Notes on an antibody Fv against an OmpR/PhoB-type domain

The target was an OmpR/PhoB-type domain-containing protein from the Terrabacteria group.

Target sequence: MFRPEELLARIRVALRRNISEQSLDQAQPIFVNGNLQIDYLANTVFVHGKEVHLTPIEYKLLVVLSKHVGKVLTHNFLLKEVWQTVLQSDVPSLRVFMATLRKKIEEDPANPKYIQTHIRVGYRMLRHVEEE

Starting Fv: VH: EVQLVQSGAEVKKPGESLKISCKGSGYSSTFPPIGWVRQMPGKGLEWMGIIFANYGETRYSPSFQGQVTISADKSITTAYLQWSSLKASDTAMYYCARYGSGGPTITLDLWGQGTLVTVSS VL: DIVMTQTPLSSPVTLGQPASISCRSSQSLLDLEGYEHLSWLQQRPGQPPRLLIYEASERASGVPDRFSGSGAGTDFTLKISRVEAEDVGVYYCMQSVDPPYTFGGGTKVEIK

Co-folded model of the target and the binder:
């Protein structure tokens, strides 16, 4: 029979071990990039430790970007990954979803820290190291 | 030729429900985003909302959130605007419009003929 | 919400003379790719609106070259170089940079 304190200690050890063992090989169940955090298991997003509500499409876009940090993802790649269809006429719709996503995760959507636009090509998530 | 054909004019009483339609034709393989615009008698244009049917997403103007429902049936390329309980202040012309791809921005490049809704007791 | 302000409210014009319509937004309509999300619509009497100009300065298909758009950021202008009888109607600017999308109050162009 576990005492509450013993159970909490075992959970803390497991969480530290899990993060440490997974951080070098592949994406962890929790993504961290500066002040942006994604819990892939819970489908929850935090900015500065505060939960942010995303629509299903906004979340899917953020997840795809977060799994390819540093890589430019083309408009067509994003459209295919999120909706399984690719039409050039859908690029303006993609821009709407990216704009509303930026409003929710960027401190200044006009000067984004996380989601960079590559003009005529697509989008890239930038890696940041949170200092403060 | 791509066209948006709206359902016919409606005369209703307050408290009644209504669903009007906007049927597109000439689309090749996808259903473009469809917006709804209200024009009250003698007034300007008001954006009500947009449905991205291919993405399962809807955006409403705050003025219309909770007042109407925007939906679509992709299989017949039809968008809908729906009230559960009409008010006399809902008397207006209602347009649907396609958000086209004439360039890299969302634009209203094709408009339906309008559906006049009259709500009076 | 982005407020769109049009001036003048009414523009009576002699046939064949120019008309100029101003639209100002409460926020920049420029996106991060450098596109201006400003459209101009024409509504002739008894008709639905029709797209004239998109991206501030691009004429829609079938729009005569007497219509031109200019401006950037928060200040935009629609010009009709020589007004014709068929140009009578109400003109609206519209922003589509940020939902809720919003229209200007309209400018009535009429022949005096």
């Amino acid at each position: 029979m576990f005492r509450p304190e013993e159970l909490l200690a075992r959970i803390r050890v497991a969480l530290r071990r899990n993060i440490s063992e997974q951080s070098l090989d592949q994406a962890q169940p929790i993504f961290v990039n500066g002040n942006l955090q994604i819990d892939y298991l819970a489908n929850t997003v935090f900015v500065h430790g505060k939960e942010v509500h995303l629509t299903p499409i906004e979340y899917k876009l953020l997840v795809v970007l977060s799994k390819h940090v540093g890589k430019v993802l083309t408009h067509n790649f994003l459209l295919k990954e999120v909706w399984q269809t690719v039409l050039q006429s859908d690029v303006p719709s993609l821009r709407v979803f990216m704009a509303t996503l930026r409003k929710k995760i960027e401190e200044d959507p006009a000067n984004p820290k996380y989601i960079q636009t590559h003009i005529r090509v697509g989008y890239r998530m930038l890696r940041h190291v949170e200092e403060e | 030729e791509v066209q948006l054909v709206q359902s016919g004019a409606e005369v209703k009483k307050p408290g009644e429900s209504l669903k009007i339609s906007c049927k597109g034709s000439g689309y090749s393989s996808t259903f473009p985003p469809i917006g709804w615009v209200r024009q009250m008698p003698g007034k300007g244009l008001e954006w009500m909302g947009i449905i991205f049917a291919n993405y399962g997403e809807t955006r409403y103007s705050p003025s219309f959130q909770g007042q109407v429902t925007i939906s679509a049936d992709k299989s017949i390329t039809t968008a809908y605007l729906q009230w559960s309980s009409l008010k006399a202040s809902d008397t207006a012309m209602y347009y649907c419009a396609r958000y086209g791809s004439g360039g890299p921005t969302i634009t209203l490049d094709l408009w339906g003929q309008g559906t006049l809704v009259t709500v009076s007791s | 919400d982005i407020v769109m302000t049009q001036t003048p409210l009414s523009s009576p014009v002699t046939l064949g003379q120019p008309a100029s319509i101003s639209c100002r937004s409460s926020q920049s309509l420029l996106d991060l790719e450098g596109y201006e999300h400003l459209s101009w619509l024409q509504q002739r009497p008894g008709q639905p609106p029709r797209l004239l100009i998109y991206e501030a300065s691009e004429r829609a298909s079938g729009v005569p070259d007497r219509f031109s758009g200019s401006g950037a950021g928060t200040d935009f202008t629609l010009k009709i170089s020589r007004v014709e009888a068929e140009d009578v109607g109400v003109y609206y600017c519209m922003q589509s940079v940020d939902p809720p999308y919003t229209f200007g109050g309209g400018t009535k162009v009429e022949i005096k």

Every complex described here was modelled, and every binding outcome was predicted from those models rather than measured.

Trial 1. The swaps were H:Y55P, H:E57L, H:R59M and H:P104L (H: and L: mark the binder's heavy and light chains, target residues have no prefix, and each chain is numbered sequentially). H:Tyr55 had touched Trp83, Asp90, Ser93 and Phe97. H:Glu57 had hydrogen-bonded to Thr55 and the Ile57 backbone, H:Arg59 had paired with Glu58, and the H:Pro104 backbone had hydrogen-bonded to Arg95. For predicted binding, the set was very harmful. No reliable complex emerged, perhaps because an aromatic ring and several polar groups were removed together.

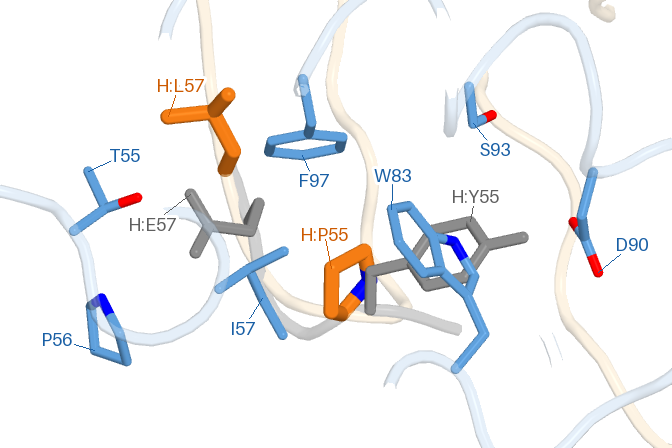
H:Y55P and H:E57L near Thr55, Ile57, Trp83, Asp90 and Phe97, with old side chains gray, new ones orange and target residues blue. Each close-up shows one of several predicted models, with close polar atoms joined by dashes; the discussion ignores those that don't recur across predictions.

Trial 2. H:N54K was paired with L:G34E. H:Asn54 had grazed Trp83, and L:Gly34 had made no lasting contact. The modelled interaction gained strength over the starting design, and both swaps were kept. H:Lys54 formed a salt bridge with Asp90, L:Glu34 found no steady partner, and H:Ser101 lost contact with Ser89. The new charge pair was the likelier cause, though neither swap was tested alone.

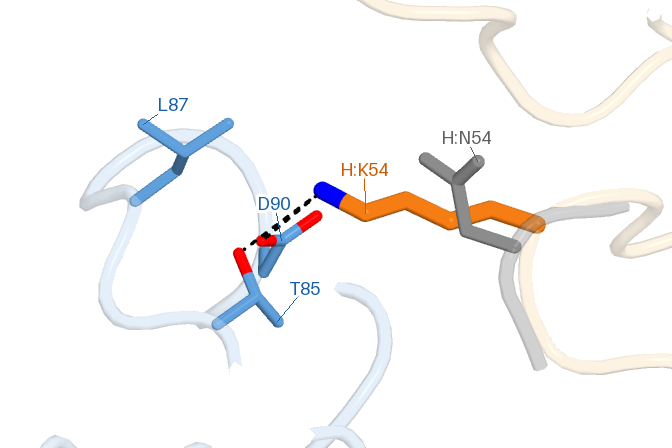
H:N54K with Thr85, Leu87 and Asp90.

Trial 3. L:L32P replaced a leucine that had rested against Arg102, Pro112 and Thr117. Against the best design so far, the variant tied on predicted affinity and was not kept. Proline retained only Thr117, suggesting that the leucine's other contacts contributed little.

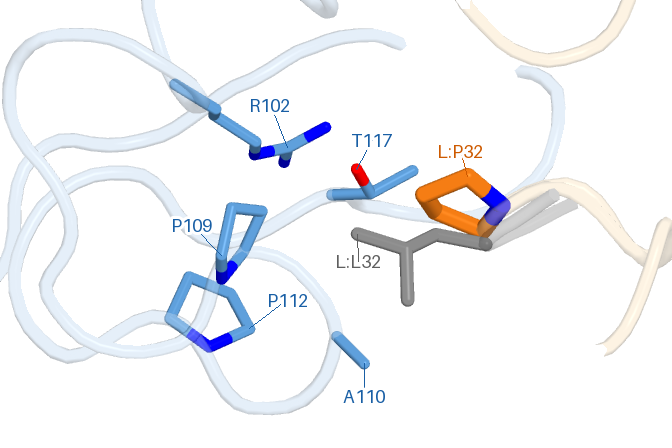
L:L32P with Arg102, Pro112 and Thr117.

Trial 4. H:G103T added a side chain in CDR-H3, where glycine had no steady target contact. For computed binding, the swap was inconsequential, and glycine stayed. Threonine only brushed Pro92, probably too lightly to matter. Elsewhere, L:Glu33 settled against Arg95 and L:Tyr35 hydrogen-bonded to Arg120, without evident benefit.

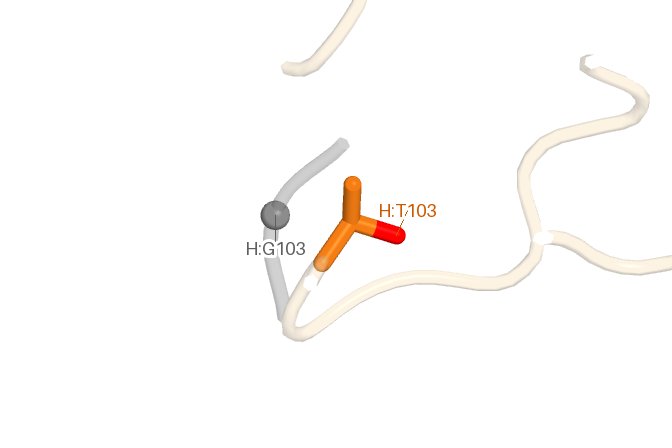
H:G103T, with no target residue near enough to draw.

Trial 5. H:P104W and H:I106W put large rings into CDR-H3. The proline's backbone had hydrogen-bonded to Arg95, and the isoleucine had lain against Pro92 and Val96. The predicted interaction lost strength against the best design so far. H:Trp104 kept the backbone bond and reached Val91, H:Trp106 traded Val96 for Ser93, and L:Asp31 gained a salt bridge to Arg95. The rings may have been too bulky to sit well on this helix.

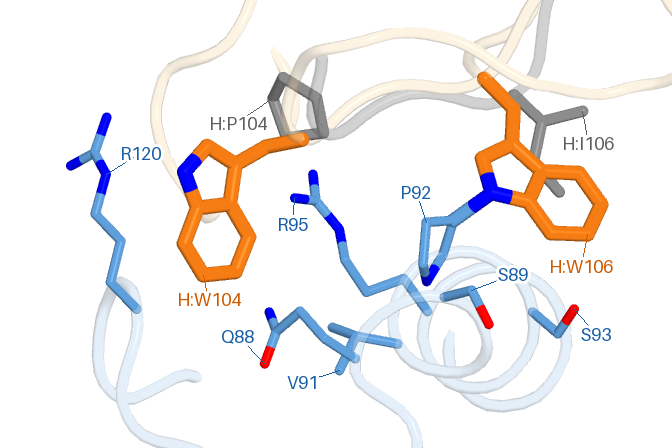
H:P104W and H:I106W with Val91, Pro92, Ser93 and Arg95.

Trial 6. L:D98H replaced a CDR-L3 aspartate that had formed a salt bridge with Lys103. The variant tied with the best design so far on expected affinity and was set aside. Histidine made only glancing contact with Lys103, while the side contacts seen in trial 4 reappeared. The bridge may have been worth little, as is common for charge pairs exposed to water.

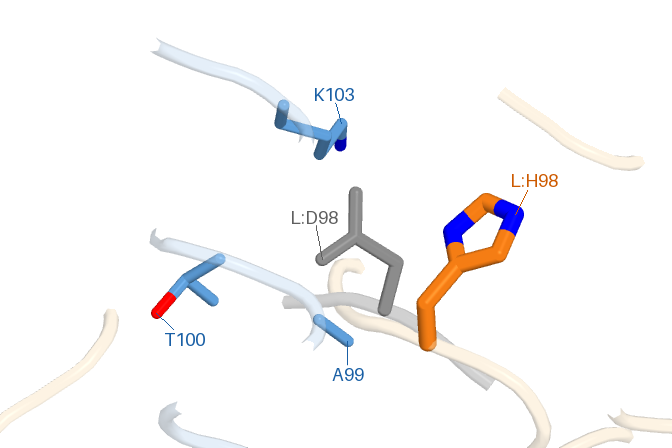
L:D98H with Ala99, Thr100 and Lys103.

Trial 7. This trial combined H:F52L, H:I106Y, L:E33R and L:Y101D. H:Phe52 had covered Ser93, Val96 and Phe97, and H:Ile106 had touched Pro92 and Val96. L:Glu33 had paired with Arg95 and touched Thr117, while L:Tyr101 had grazed Val96. For predicted binding, the combination was severely harmful. The Fv could not be placed with confidence. An arginine facing Arg95 plausibly caused repulsion, though the changes around Val96 could also have mattered.

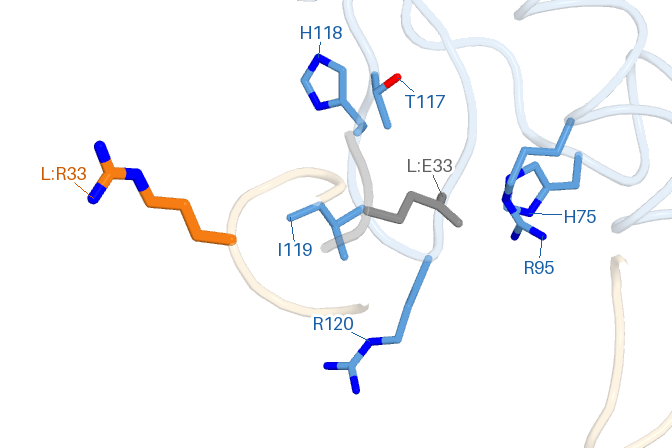
L:E33R, laid onto the earlier design's pose, with His75, Arg95, Thr117 and Arg120.

Trial 8. H:Y55F removed the hydroxyl from a CDR-H2 tyrosine that had hydrogen-bonded to Asp90 and sat against Trp83, Asp90, Ser93 and Phe97. The modelled interaction gained strength over the best design so far, and the swap was carried forward. Phenylalanine kept the same neighbours without the hydrogen bond. In this partly aromatic site, stripping water from the hydroxyl may have cost more than the bond repaid. L:Glu33 also settled against Arg95 and L:Tyr35 bonded to Arg120, but both had done so in earlier ties.

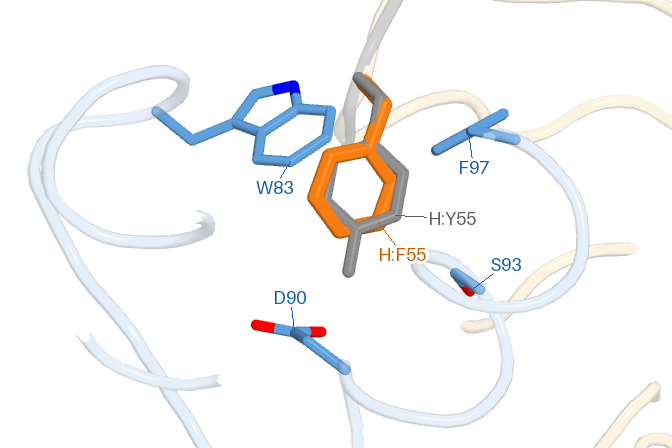
H:Y55F with Trp83, Asp90, Ser93 and Phe97.

Trial 9. L:Y101L replaced a CDR-L3 tyrosine that had only skimmed Val96. Against the best design so far, the variant lost on predicted affinity. Leucine made no steady contact, and L:Glu33 lay less closely against Arg95. So faint an original contact hardly explained the loss; the ring may have supported the neighbouring loops.

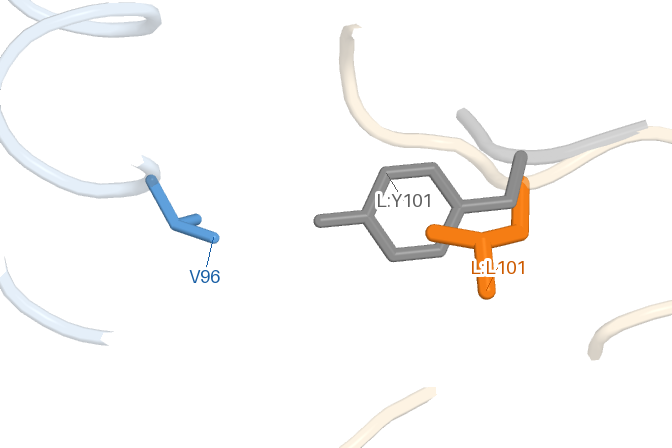
L:Y101L with Val96.

Trial 10. H:F55S came with L:P100T. The phenylalanine had sat among Trp83, Asp90, Ser93 and Phe97, and the proline had brushed Lys103. For computed binding, the pair was harmful. H:Ser55 touched only Ile57, and L:Thr100 had no steady partner. H:Lys54 loosened against Asp90, while L:Pro99 gained Val96 but lost its backbone bond to Lys103. Emptying the aromatic site was a likely cost, though it could not be separated from the light-chain swap.

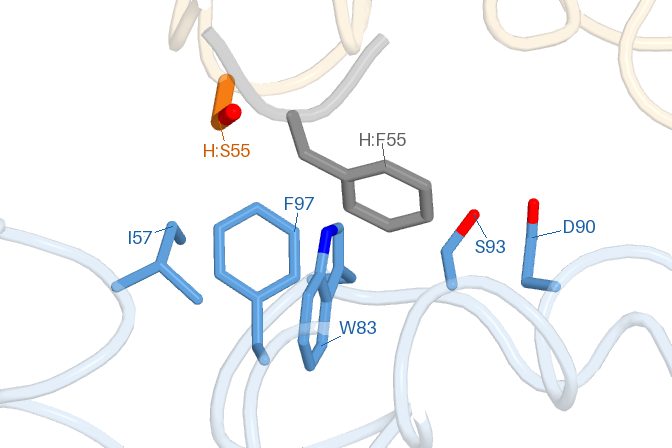
H:F55S with Ile57, Trp83, Asp90, Ser93 and Phe97.

Trial 11. The swaps were H:T30P, H:F55Y, H:G56S and H:T105S. H:Thr30 had grazed Leu87, H:Phe55 had occupied the site by Trp83 and Phe97, H:Gly56 had lacked a steady partner, and H:Thr105 had brushed Pro92. The predicted interaction was weaker than that of the best design so far. H:Pro30 and H:Ser56 made no lasting contact, and H:Ser105 still brushed Pro92. Tyrosine regained its hydrogen bond to Asp90, while H:Lys54 loosened against that residue. Reversing trial 8 probably explained at least part of the loss.

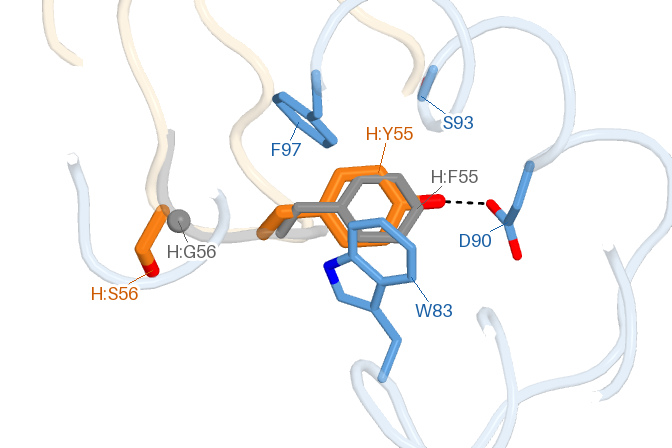
H:F55Y and H:G56S with Trp83, Asp90, Ser93 and Phe97.

Trial 12. L:E33Y replaced a CDR-L1 glutamate that had formed a salt bridge with Arg95, touched Thr117, and hydrogen-bonded to His75 and the Arg120 backbone. Against the best design so far, the variant lost heavily on predicted affinity. Tyrosine lay against Arg95, Thr117 and Tyr123 and hydrogen-bonded to the last, but the glutamate's polar bonds were gone. Contacts of H:Arg59, L:Leu32 and L:Pro99 also shifted. This basic patch appeared to need a carboxylate, for which a neutral ring was a poor substitute.

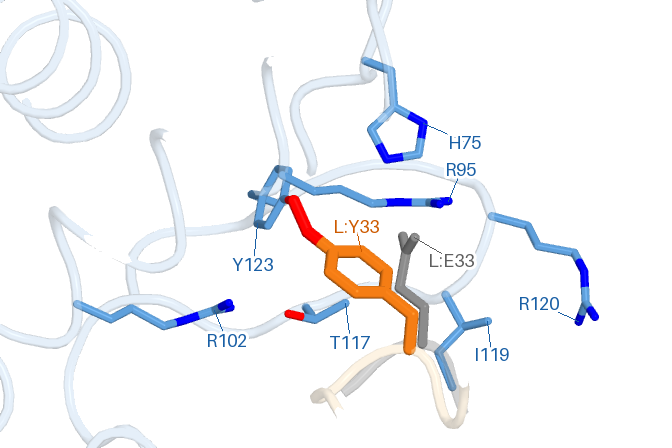
L:E33Y with His75, Arg95, Thr117, Arg120 and Tyr123.

Trial 13. H:E57N was combined with L:E33T, L:Y35D and L:P100D. H:Glu57 had engaged Thr55, Ile57 and Phe97, and L:Glu33 the patch around Arg95. L:Tyr35 had hydrogen-bonded to Arg120, and L:Pro100 had grazed Lys103. For modelled binding, the set was very harmful. No dependable arrangement emerged from which to read contacts. Given trial 12, losing L:Glu33 was a likely contributor.

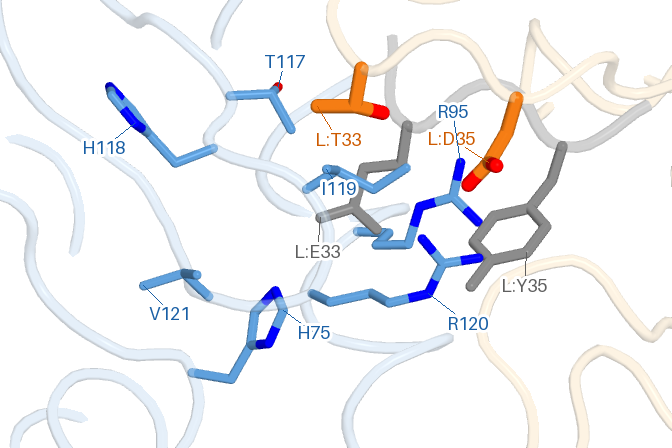
L:E33T and L:Y35D with His75, Arg95, Thr117 and Arg120.

Trial 14. The swaps were H:S101T, H:I106L, L:S96T and L:P99F. Neither serine had steadily touched the target. H:Ile106 had met Pro92 and Val96, while L:Pro99 had touched Thr100 and bonded through its backbone to Lys103. The predicted interaction gained strength over the best design so far, and all four swaps were kept. H:Leu106 preserved the isoleucine's contacts, and the threonines made none that lasted. L:Phe99 covered Val96 and Thr100 without the Lys103 bond, and H:Arg59 released Phe97 and Thr100. Better hydrophobic cover of Val96 may have helped, but no swap was isolated.

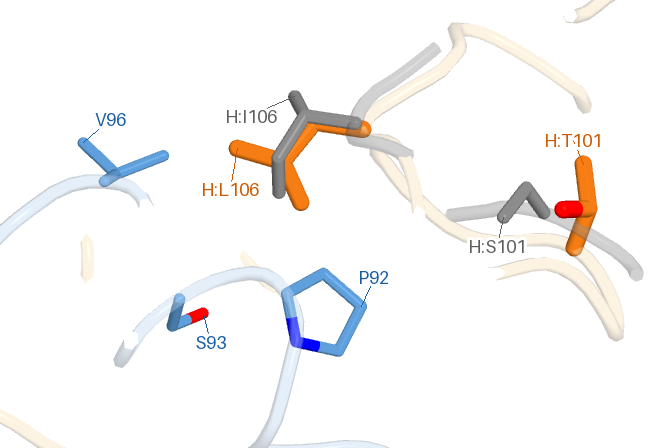
H:I106L and H:S101T with Pro92, Ser93 and Val96.

Trial 15. This trial combined H:K54H, H:E57M, L:Y35D and L:F99S. H:Lys54 had bonded to Thr85 and Asp90, H:Glu57 to Thr55, and L:Tyr35 to Arg120, while L:Phe99 had covered Val96 and Thr100. The variant lost to the best design so far on computed affinity, by a wide margin. H:His54 merely grazed Trp83 and Thr85, H:Met57 kept only Phe97, and L:Ser99 just reached Lys103. L:Asp35 formed salt bridges with Arg95 and Arg120, which apparently could not offset the lost polar bonds and hydrophobic cover.

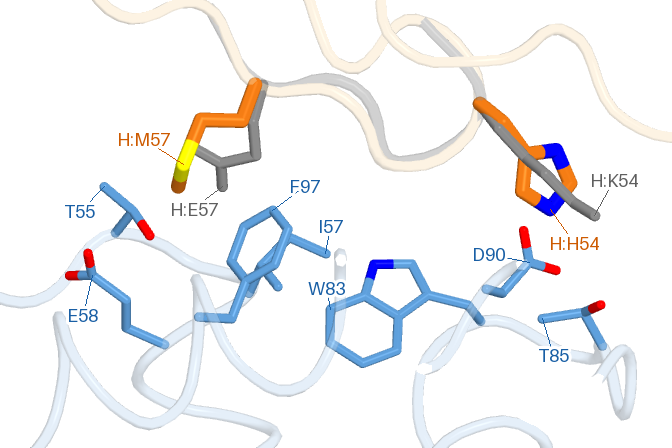
H:E57M and H:K54H with Thr55, Trp83, Thr85, Asp90 and Phe97.

Trial 16. H:T58I was paired with L:L32P. The threonine had no steady contact, and the leucine had rested against Arg102, Ala110 and Pro112. For predicted binding, the pair was inconsequential, and neither swap was kept. H:Ile58 stayed clear of the target and L:Pro32 touched Thr117. L:Glu33 gained a hydrogen bond to His75 and L:Glu34 reached Ile119, possibly balancing the leucine's lost contacts.

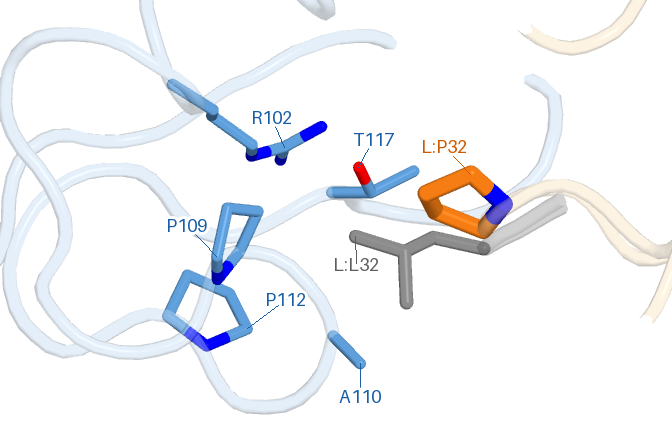
L:L32P with Arg102, Ala110, Pro112 and Thr117.

Trial 17. L:L32P was tried alone, again replacing the leucine beside Arg102, Ala110 and Pro112. The modelled interaction kept about the strength of the best design so far, and leucine stayed. Proline touched Thr117, and L:Glu33 bonded to His75. As in trials 3 and 16, the position seemed to accept either nonpolar residue.

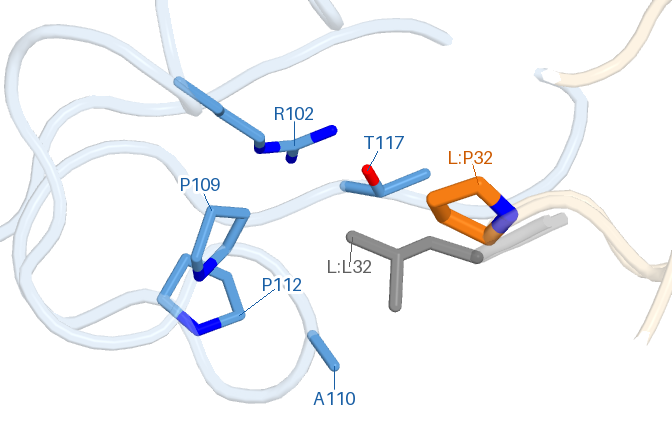
L:L32P beside Arg102, Pro109, Ala110, Pro112 and Thr117.

The best design overall came from trial 14 and was predicted to bind far better than the start. It carried H:N54K, H:Y55F, H:S101T, H:I106L, L:G34E, L:S96T and L:P99F.

Final Fv: VH: EVQLVQSGAEVKKPGESLKISCKGSGYSSTFPPIGWVRQMPGKGLEWMGIIFAKFGETRYSPSFQGQVTISADKSITTAYLQWSSLKASDTAMYYCARYGTGGPTLTLDLWGQGTLVTVSS VL: DIVMTQTPLSSPVTLGQPASISCRSSQSLLDLEEYEHLSWLQQRPGQPPRLLIYEASERASGVPDRFSGSGAGTDFTLKISRVEAEDVGVYYCMQTVDFPYTFGGGTKVEIK

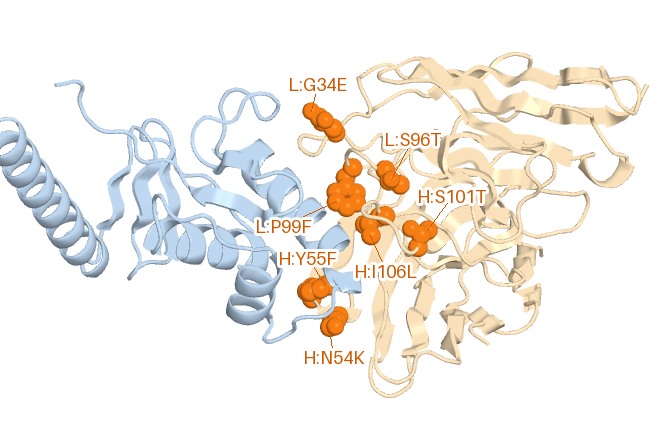
The final complex, with the target pale blue, the binder pale orange and side chains that differ from the start as orange spheres.

On the evidence of single swaps, the predictions favored glutamate at L:33 facing Arg95, and phenylalanine over tyrosine at H:55 beside Trp83 and Phe97. They also favored tyrosine over leucine at L:101, despite its faint contact. Grouped swaps gave less certain support to lysine at H:54 near Asp90, and to leucine at H:106 and phenylalanine at L:99 around Val96. H:Phe52 on Phe97, H:Glu57 at Thr55, H:Arg59 at Glu58, H:Pro104 at Arg95 and L:Tyr35 at Arg120 also lined the interface and were changed only in losing combinations.

The predictions disfavored removing the L:33 carboxylate and, less certainly, removing the H:55 ring or placing large aromatics at H:106. They were indifferent to the swaps tried at L:32, L:98, H:58 and H:103. Overall, they favored well-fitted nonpolar side chains along the target helix from Pro92 to Thr100, flanked by charges complementary to Asp90 and Arg95.